Client: The target is a recombinase family protein from Pantoea ananas: MIKFYHMITIQILILSLPGKKKVKMPAIFAYYRVSRFEESLESQCHKIYTAGFVIEPCHVFIDQQPGDRSMGNRPVFQSLLFELCRGDILVTSNISYLGNSAEDILSTLRALEKKGIVIYCLNISRNEIAEPHNEIMFKSIEAVAQLEKNKVLERMYRKLSTN

My starting minibinder is: MEKLIGEYKIKDVTANIYLDEEEKEVRIEINYGDKEAVFIFDLKNKENLEEVIVELLADIAEELKDELSASELIQLLYHILQHIMRAAS

Here is the predicted structure of the unmutated complex.
Amino acid sequence: MIKFYHMITIQILILSLPGKKKVKMPAIFAYYRVSRFEESLESQCHKIYTAGFVIEPCHVFIDQQPGDRSMGNRPVFQSLLFELCRGDILVTSNISYLGNSAEDILSTLRALEKKGIVIYCLNISRNEIAEPHNEIMFKSIEAVAQLEKNKVLERMYRKLSTN
Amino acid sequence: MEKLIGEYKIKDVTANIYLDEEEKEVRIEINYGDKEAVFIFDLKNKENLEEVIVELLADIAEELKDELSASELIQLLYHILQHIMRAAS
């Protein structure tokens, strides 16, 4: 969606207008995942910059931990979460970097939403609706999380029944 | 007459999304392996729109729960939702 580019353009125009008003621009943060199983840092950077995001070096967060930890146990992500303020933008190239399960992804997205953070996951096509995430999508992710739970329970049942 | 309005591929799964202007329907064709599943969204539905769409997306996820990871399901559902919302606007 071009909403992001329009927002940056409007902010630049407001700052350049003759007058005394100063408008705080949202800070744009990027979260990267680097491991032998993830896409390269260069590829992630390329996707983010070609999407039109300009990221200050102090707002770049690179997570090099193995990807099997929940987001609550990722110190780099927790530091990022601490720095994020209402109205800030968080960009990542892949939604899978925001959690190790559908439940973890959902919990992460809801925490960011509660903080008033605008989230872009670039492997998901842009939504023509005003928000990159909406309640319909959150409830749909909840349904996926429930399917994951059901699969775990089914495996436990099978093991108990064969004993 | 149905018109193809979207196509999304992830792993061995292909979703083809059709709009039928006359019937006021969105038809989602899911092909995976030798299987096909079809899901219909009625654009004339005025009540509980959010709940109906969530149920539809959940049914699609249930169909594909053994074929796609959680991240892949979320990507697919998001693309389908975008087409539904555009067609419903």

Where do they meet?

Consultant: At a largely helical, hydrophobic site. Binder helix 1 lies along target Ile136, Ser140 and Leu147, with salt bridges to Lys139 and Lys151. Helix 2 covers target Ala102, Ile105, Met137, Ile141 and Val144 and reaches the Asn123 to Ser125 loop. The binder ends at residue 89, so higher numbers always belong to the target. All structures and binding effects here are computed estimates, not measurements.

Client: Do L57A, A70F and I74L together damage the interface?

Consultant: Yes, predicted binding suffers greatly. In helix 1, Ala57 gives up target Ser140. In helix 2, Phe70 wedges against Ala102, Ile105 and Val144, while Leu74 leaves Ile105 and the binder shifts. Added bulk may displace the helix. The start remains the working design.

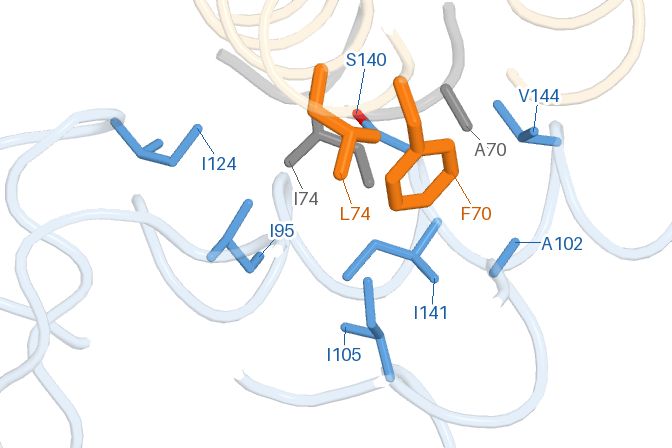
I74L and A70F near target Ala102, Ile105 and Val144, with old side chains gray, new ones orange and target residues blue. These views use one predicted model apiece and draw its polar contacts as dashes; the text follows the consensus of the predictions, so the two can differ.

Client: Are L77H and R86G expected to increase affinity?

Consultant: No, little change is expected, and neither is kept. Both sit in helix 2. Histidine, like leucine, only grazes target Met137, Ser140 and Val144, and position 86 makes no lasting contact, so there seems little to lose.

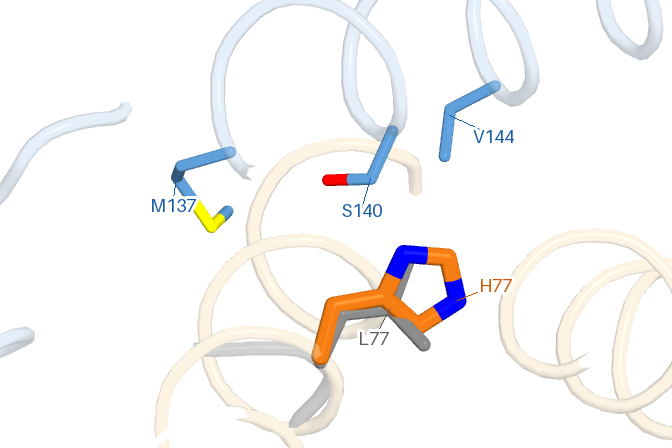
L77H beside target Met137, Ser140 and Val144.

Client: What happens with A70G, S71V, Q75E and Y78M?

Consultant: Binding probably improves, and this helix 2 mutant becomes the working design. Val71 adds target Ser101 and Ile105 to serine's Ser96 contact. Met78 keeps Ile124 and Met137 but releases Ser125, and Glu75 trades the Asn123 hydrogen bond for contact with Ser96. Gly70 loosens on Ala102, while binder Ile74 gains Ile95 and Val144. Slimmer side chains at 70 and 78 may let the helix settle, though no edit is isolated.

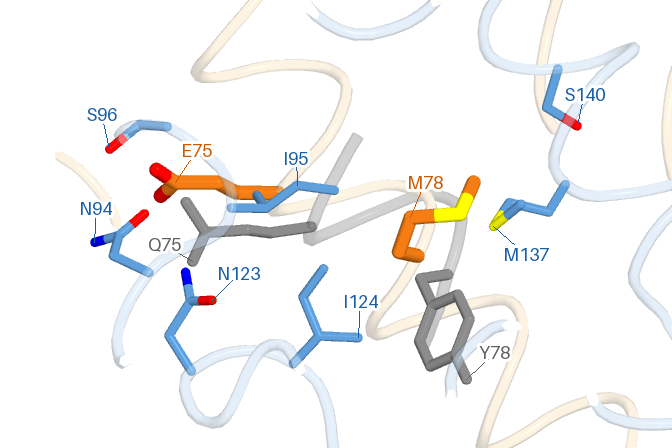
Y78M and Q75E near target Ser96, Asn123, Ile124 and Met137.

Client: What do E62R and I74R do to affinity?

Consultant: They reduce it sharply in the prediction, which finds no reliable binding arrangement. Glu62 in helix 1 only skims target Leu147, but Ile74 nestles among Ile95, Ala102, Ile105, Ile141 and Val144. Burying a charge there is the likelier problem. Both are dropped.

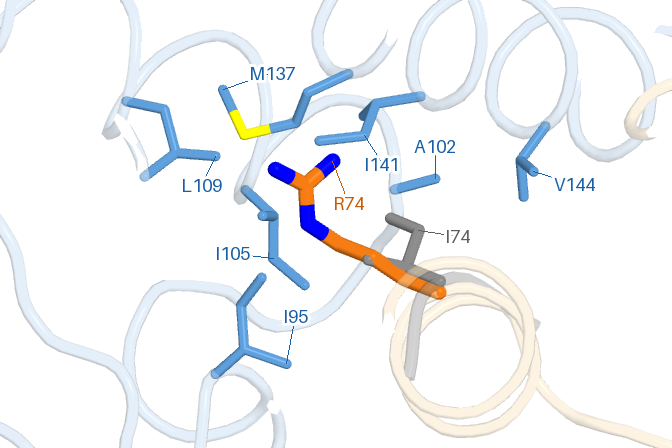
I74R, laid onto the earlier design's pose, among target Ile95, Ile105, Ile141 and Val144.

Client: Would I53V with A58R be a stronger or weaker candidate?

Consultant: Neither; predicted binding is about equal. In helix 1, the shorter Val53 still reaches target Ile136, and Arg58 leans on Ala143 more than alanine does. Helix 2 loses contact with His133, perhaps offsetting that. The working design stays.

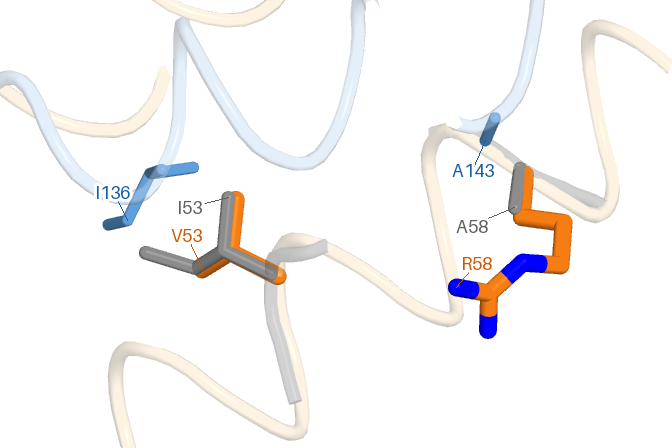
I53V and A58R near target Ile136 and Ala143, with the old binder laid onto the new pose.

Client: Any binding benefit from Y8L, G70E, L73F and Q82H?

Consultant: None; they are a large predicted liability and are discarded. Glu70 hydrogen-bonds to target Ala102's backbone but approaches Glu148, which should repel it. Phe73 loses leucine's close fit on Val144, and His82 loses glutamine's hydrogen bond to His133. Leu8, on strand 1, gives up a faint Asn123 contact.

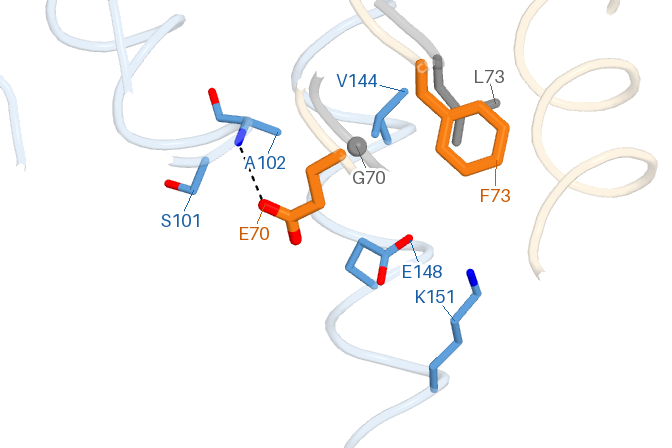
G70E and L73F near target Ala102, Val144 and Glu148.

Client: Do H79V and Q82Y harm the interface?

Consultant: No, they likely benefit binding, and both enter the working design. In helix 2, Val79 rests against target Ile124, which histidine only brushes, a sensible hydrophobic pairing. Tyr82 keeps Ser125 but gives up Ile124 and the His133 hydrogen bond. Binder Tyr8 and Glu75 gain hydrogen bonds to Asn123 and Asn94, respectively, which may also help.

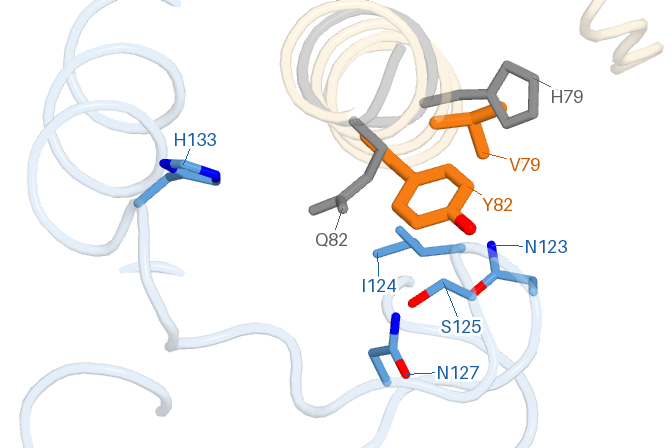
Q82Y and H79V near target Ile124, Ser125 and His133.

Client: Should V54W, M78V, V79M and M85Q increase affinity?

Consultant: No, a large decrease is expected, so none is kept. In helix 1, bulky Trp54 leaves target Ile136 for Ser140 and Ala143. In helix 2, Val78 falls short of Ile141, Met79 loses Ile124, and Gln85 loosens on His133. Thinner hydrophobic packing is a plausible cause.

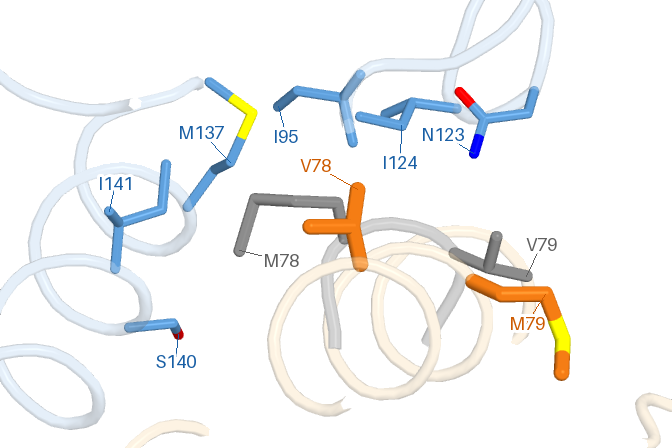
M78V and V79M near target Ile124, Met137 and Ile141.

Client: How does binding respond to E50Q, L73V, E75Y and Y82M?

Consultant: It probably deteriorates badly. Gln50 in helix 1 loses target Ile136 and the Lys139 salt bridge, and the shorter Val73 loses Val144. Tyr75 trades its Asn94 hydrogen bond for Ile95, Asn123 and Ile124, while Met82 moves from Ser125 to Ile136, Met137 and Ser140. The whole binder shifts, obscuring the cause. The working design stands.

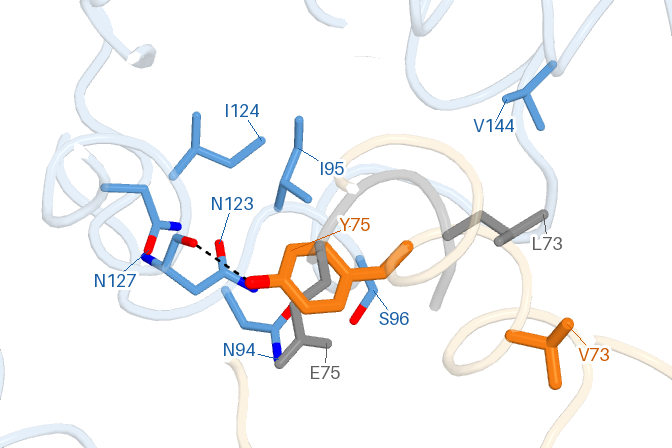
E75Y and L73V near target Ile95, Asn123, Ile124 and Val144.

Client: What about the effect of V54I, K65R and V71A on affinity?

Consultant: They are predicted to reduce it, and are left out. Arg65 in helix 1 adds a salt bridge to target Glu154, but Ile54 loses Ile136. Ala71 only skims Ser96, Asn100, Ser101 and Ile105, where valine fits closely. The new charge pair apparently cannot repay the lost packing.

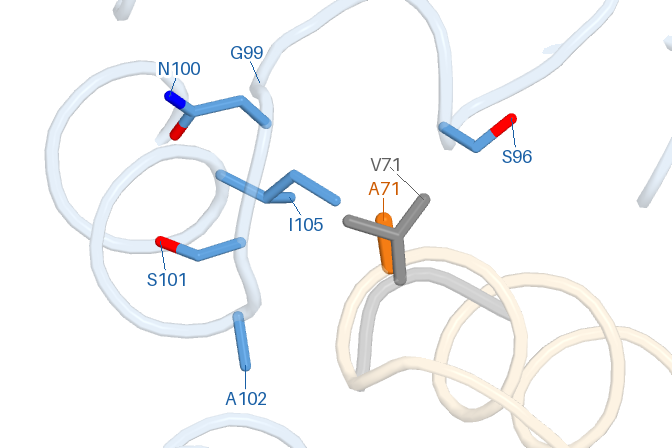
V71A beside target Ser96, Asn100, Ser101 and Ile105.

Client: Is a mutant with L73V, I74M, E75L and Y82F stronger or weaker?

Consultant: Much weaker, it seems: the prediction cannot place it with confidence. The edits alter helix 2's contacts with target Val144, the Ile105 pocket, Asn94 and Ser125 at once. Long, flexible methionine may suit that pocket poorly, but that is conjecture. Nothing carries forward.

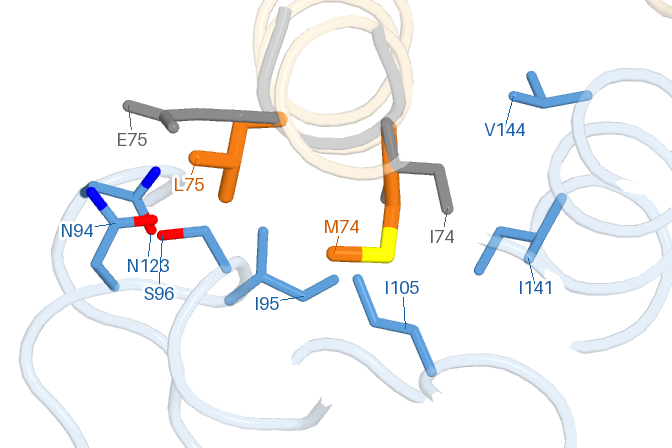
I74M and E75L, laid onto the earlier design's pose, near target Asn94, Ile105 and Ile141.

Client: Any benefit from E62Q, E75K and Y82F?

Consultant: None; predicted binding falls, so they are rejected. Gln62 skims target Leu147 just as glutamate does. Lys75 touches Ser96 but loses the Asn94 hydrogen bond, and Phe82, lacking tyrosine's hydroxyl, loosens on Ser125. Binder Tyr8 also loses Asn123, suggesting a poorer match to these polar loops.

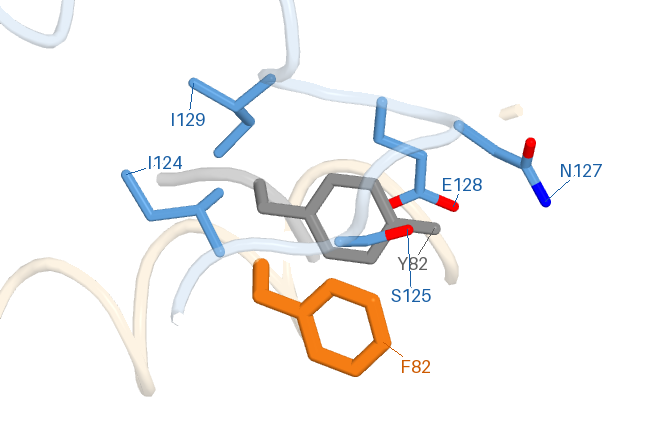
Y82F near target Ser125, Glu128 and Ile129.

Client: Do M78T, L81M and Y82T damage the interface?

Consultant: Yes, binding likely suffers, and the working design is unchanged. Met81 preserves leucine's contacts with target Ile136 and Met137. Short, polar Thr78 loses Met137 and Ile141, however, and Thr82 loses Ser125. The threonines probably lack the necessary reach from helix 2.

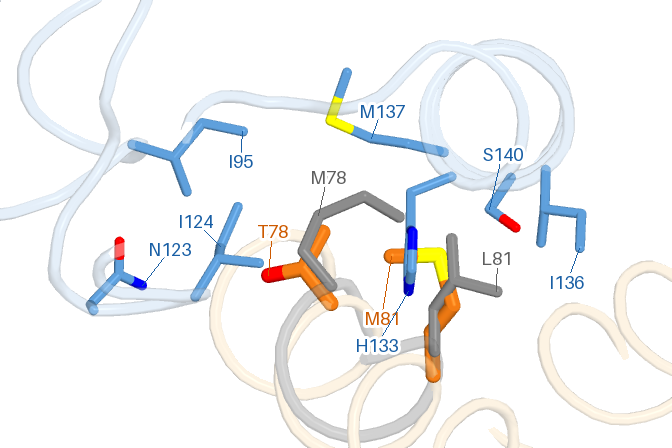
M78T and L81M near target Ile124, Ile136 and Met137.

Client: Are Y8R, E50A and I74V expected to raise affinity?

Consultant: Yes, an increase is expected, making this the working design. Arg8 hydrogen-bonds to target Asn123's backbone, and binder Glu75 switches from Asn94 to Asn123. Ala50 keeps Ile136, shedding both the Lys139 salt bridge and a likely repulsion from Glu135. Val74 releases Ile95 but retains the rest of the pocket, with isoleucine's branching in a smaller size. The credit can't be divided.

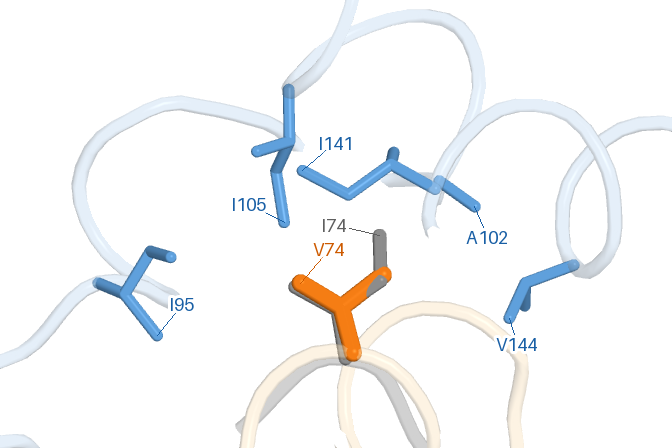
I74V among target Ile95, Ala102, Ile105, Ile141 and Val144.

Client: What happens when the binder carries I28V and L81Q?

Consultant: Binding probably stays level, and neither is adopted. Position 28, on strand 3, makes no lasting target contact either way. Gln81 keeps target Ile136 but loses Met137, while binder Met85 picks up Ile136. Position 81 seems to tolerate polarity.

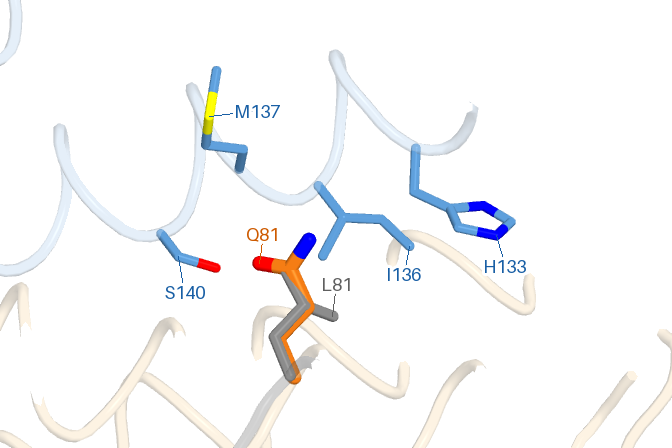
L81Q near target Ile136 and Met137.

Client: What do V71A, E75L and L81R do to affinity?

Consultant: They leave predicted affinity about where it is, so the working design stays. Ala71 again loosens around target Ser101 and Ile105. Leu75 swaps its Asn123 hydrogen bond for packing against Ile95 and Asn123. Arg81 keeps Ile136 and Met137 and adds hydrogen bonds to the Ile129 and Ala130 backbone, which may balance the losses.

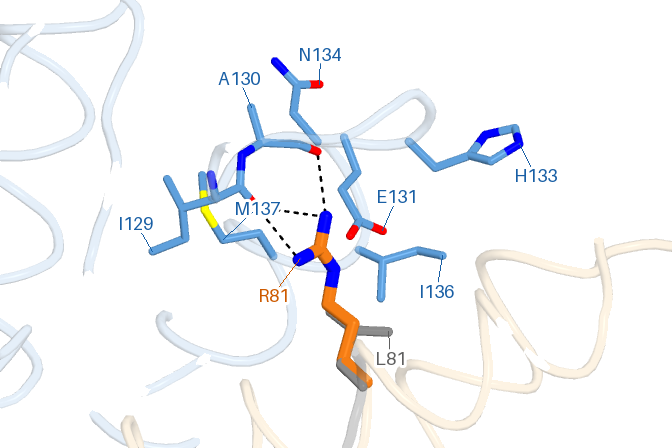
L81R near target Ile129, Ala130, Ile136 and Met137.

Client: Would E62W, G70R and L73F make a stronger or weaker candidate?

Consultant: Far weaker, it seems, with no dependable complex predicted, so they are set aside. Glu62 has little contact to lose. Gly70 faces target Ala102, Val144 and Glu148, and Leu73 rests on Val144, so enlarging both could crowd helix 2 off the surface.

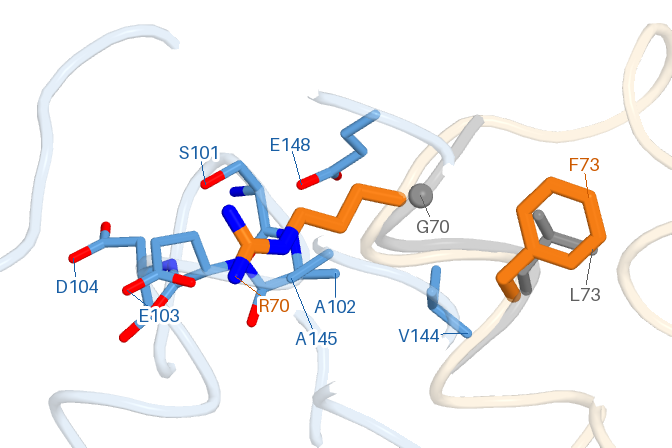
G70R and L73F, laid onto the earlier design's pose, near target Ala102, Val144 and Glu148.

Client: Any binding benefit from E75L and V79E?

Consultant: None; they are a predicted liability and are not kept. Leu75 trades the target Asn123 hydrogen bond for Ile95 contact, Glu79 loses Ile124, and binder Val74 slips off Ile105. Since E75L also appears in a level mutant, the charge beside hydrophobic Ile124 is the likelier cause, though the accompanying edits differ.

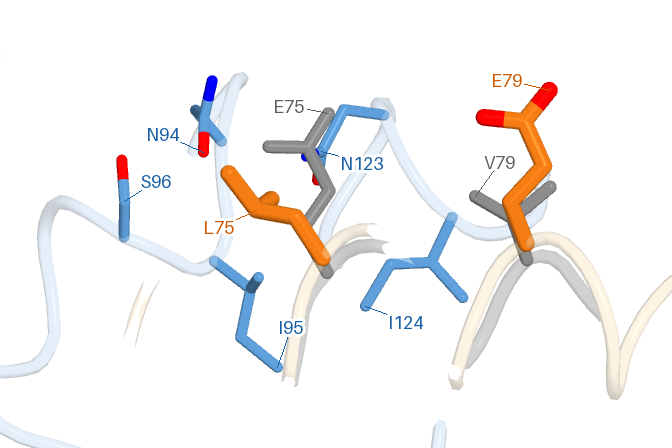
E75L and V79E near target Ile95, Asn123 and Ile124.

Client: Which design comes out best overall?

Consultant: The one carrying Y8R, E50A, A70G, S71V, I74V, Q75E, Y78M, H79V and Q82Y. Its interface is confidently modelled, and its predicted binding is far better than the start's: MEKLIGERKIKDVTANIYLDEEEKEVRIEINYGDKEAVFIFDLKNKENLAEVIVELLADIAEELKDELSGVELVELLMVILYHIMRAAS

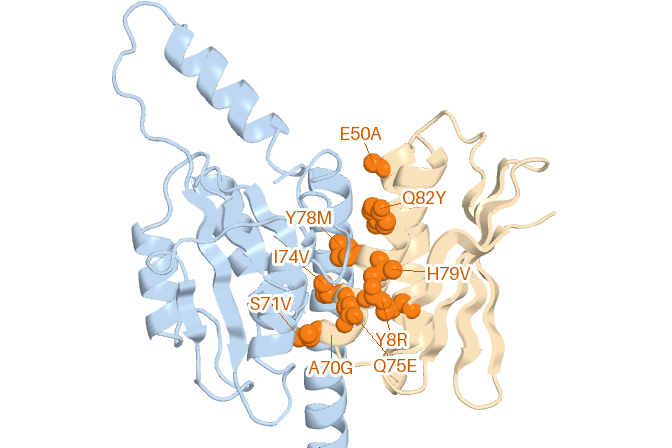
The final complex, with the target pale blue, the binder pale orange and side chains that differ from the start as orange spheres.

Client: So what does this target want from a binder?

Consultant: The predictions favor a close-fitting hydrophobic helix 2, though grouped edits make each preference an inference. They favor glycine at binder position 70, valine at 71 against target Ser101 and Ile105, and leucine at 73 against Val144. Position 74 suits valine or isoleucine in the pocket of Ala102, Ile105, Ile141 and Val144. Methionine at 78 reaches Met137 and Ile141, and valine at 79 covers Ile124.

Along the target's loop, they favor hydrogen bonds from binder Arg8 and Glu75 to Asn123, with Tyr82 against Ser125. Helix 1 contributes Ala50, Ile53 and Val54 around target Ile136, Leu57 on Ser140, and Lys65 at Leu147 and Lys151. The salt bridge from position 50 appears dispensable, and positions 77, 81 and 86 look tolerant.

They argue against bulk at 54 or 70, replacing Leu73 with valine or phenylalanine, leucine or longer side chains at 74, short ones at 78, and charge at 74 or 79.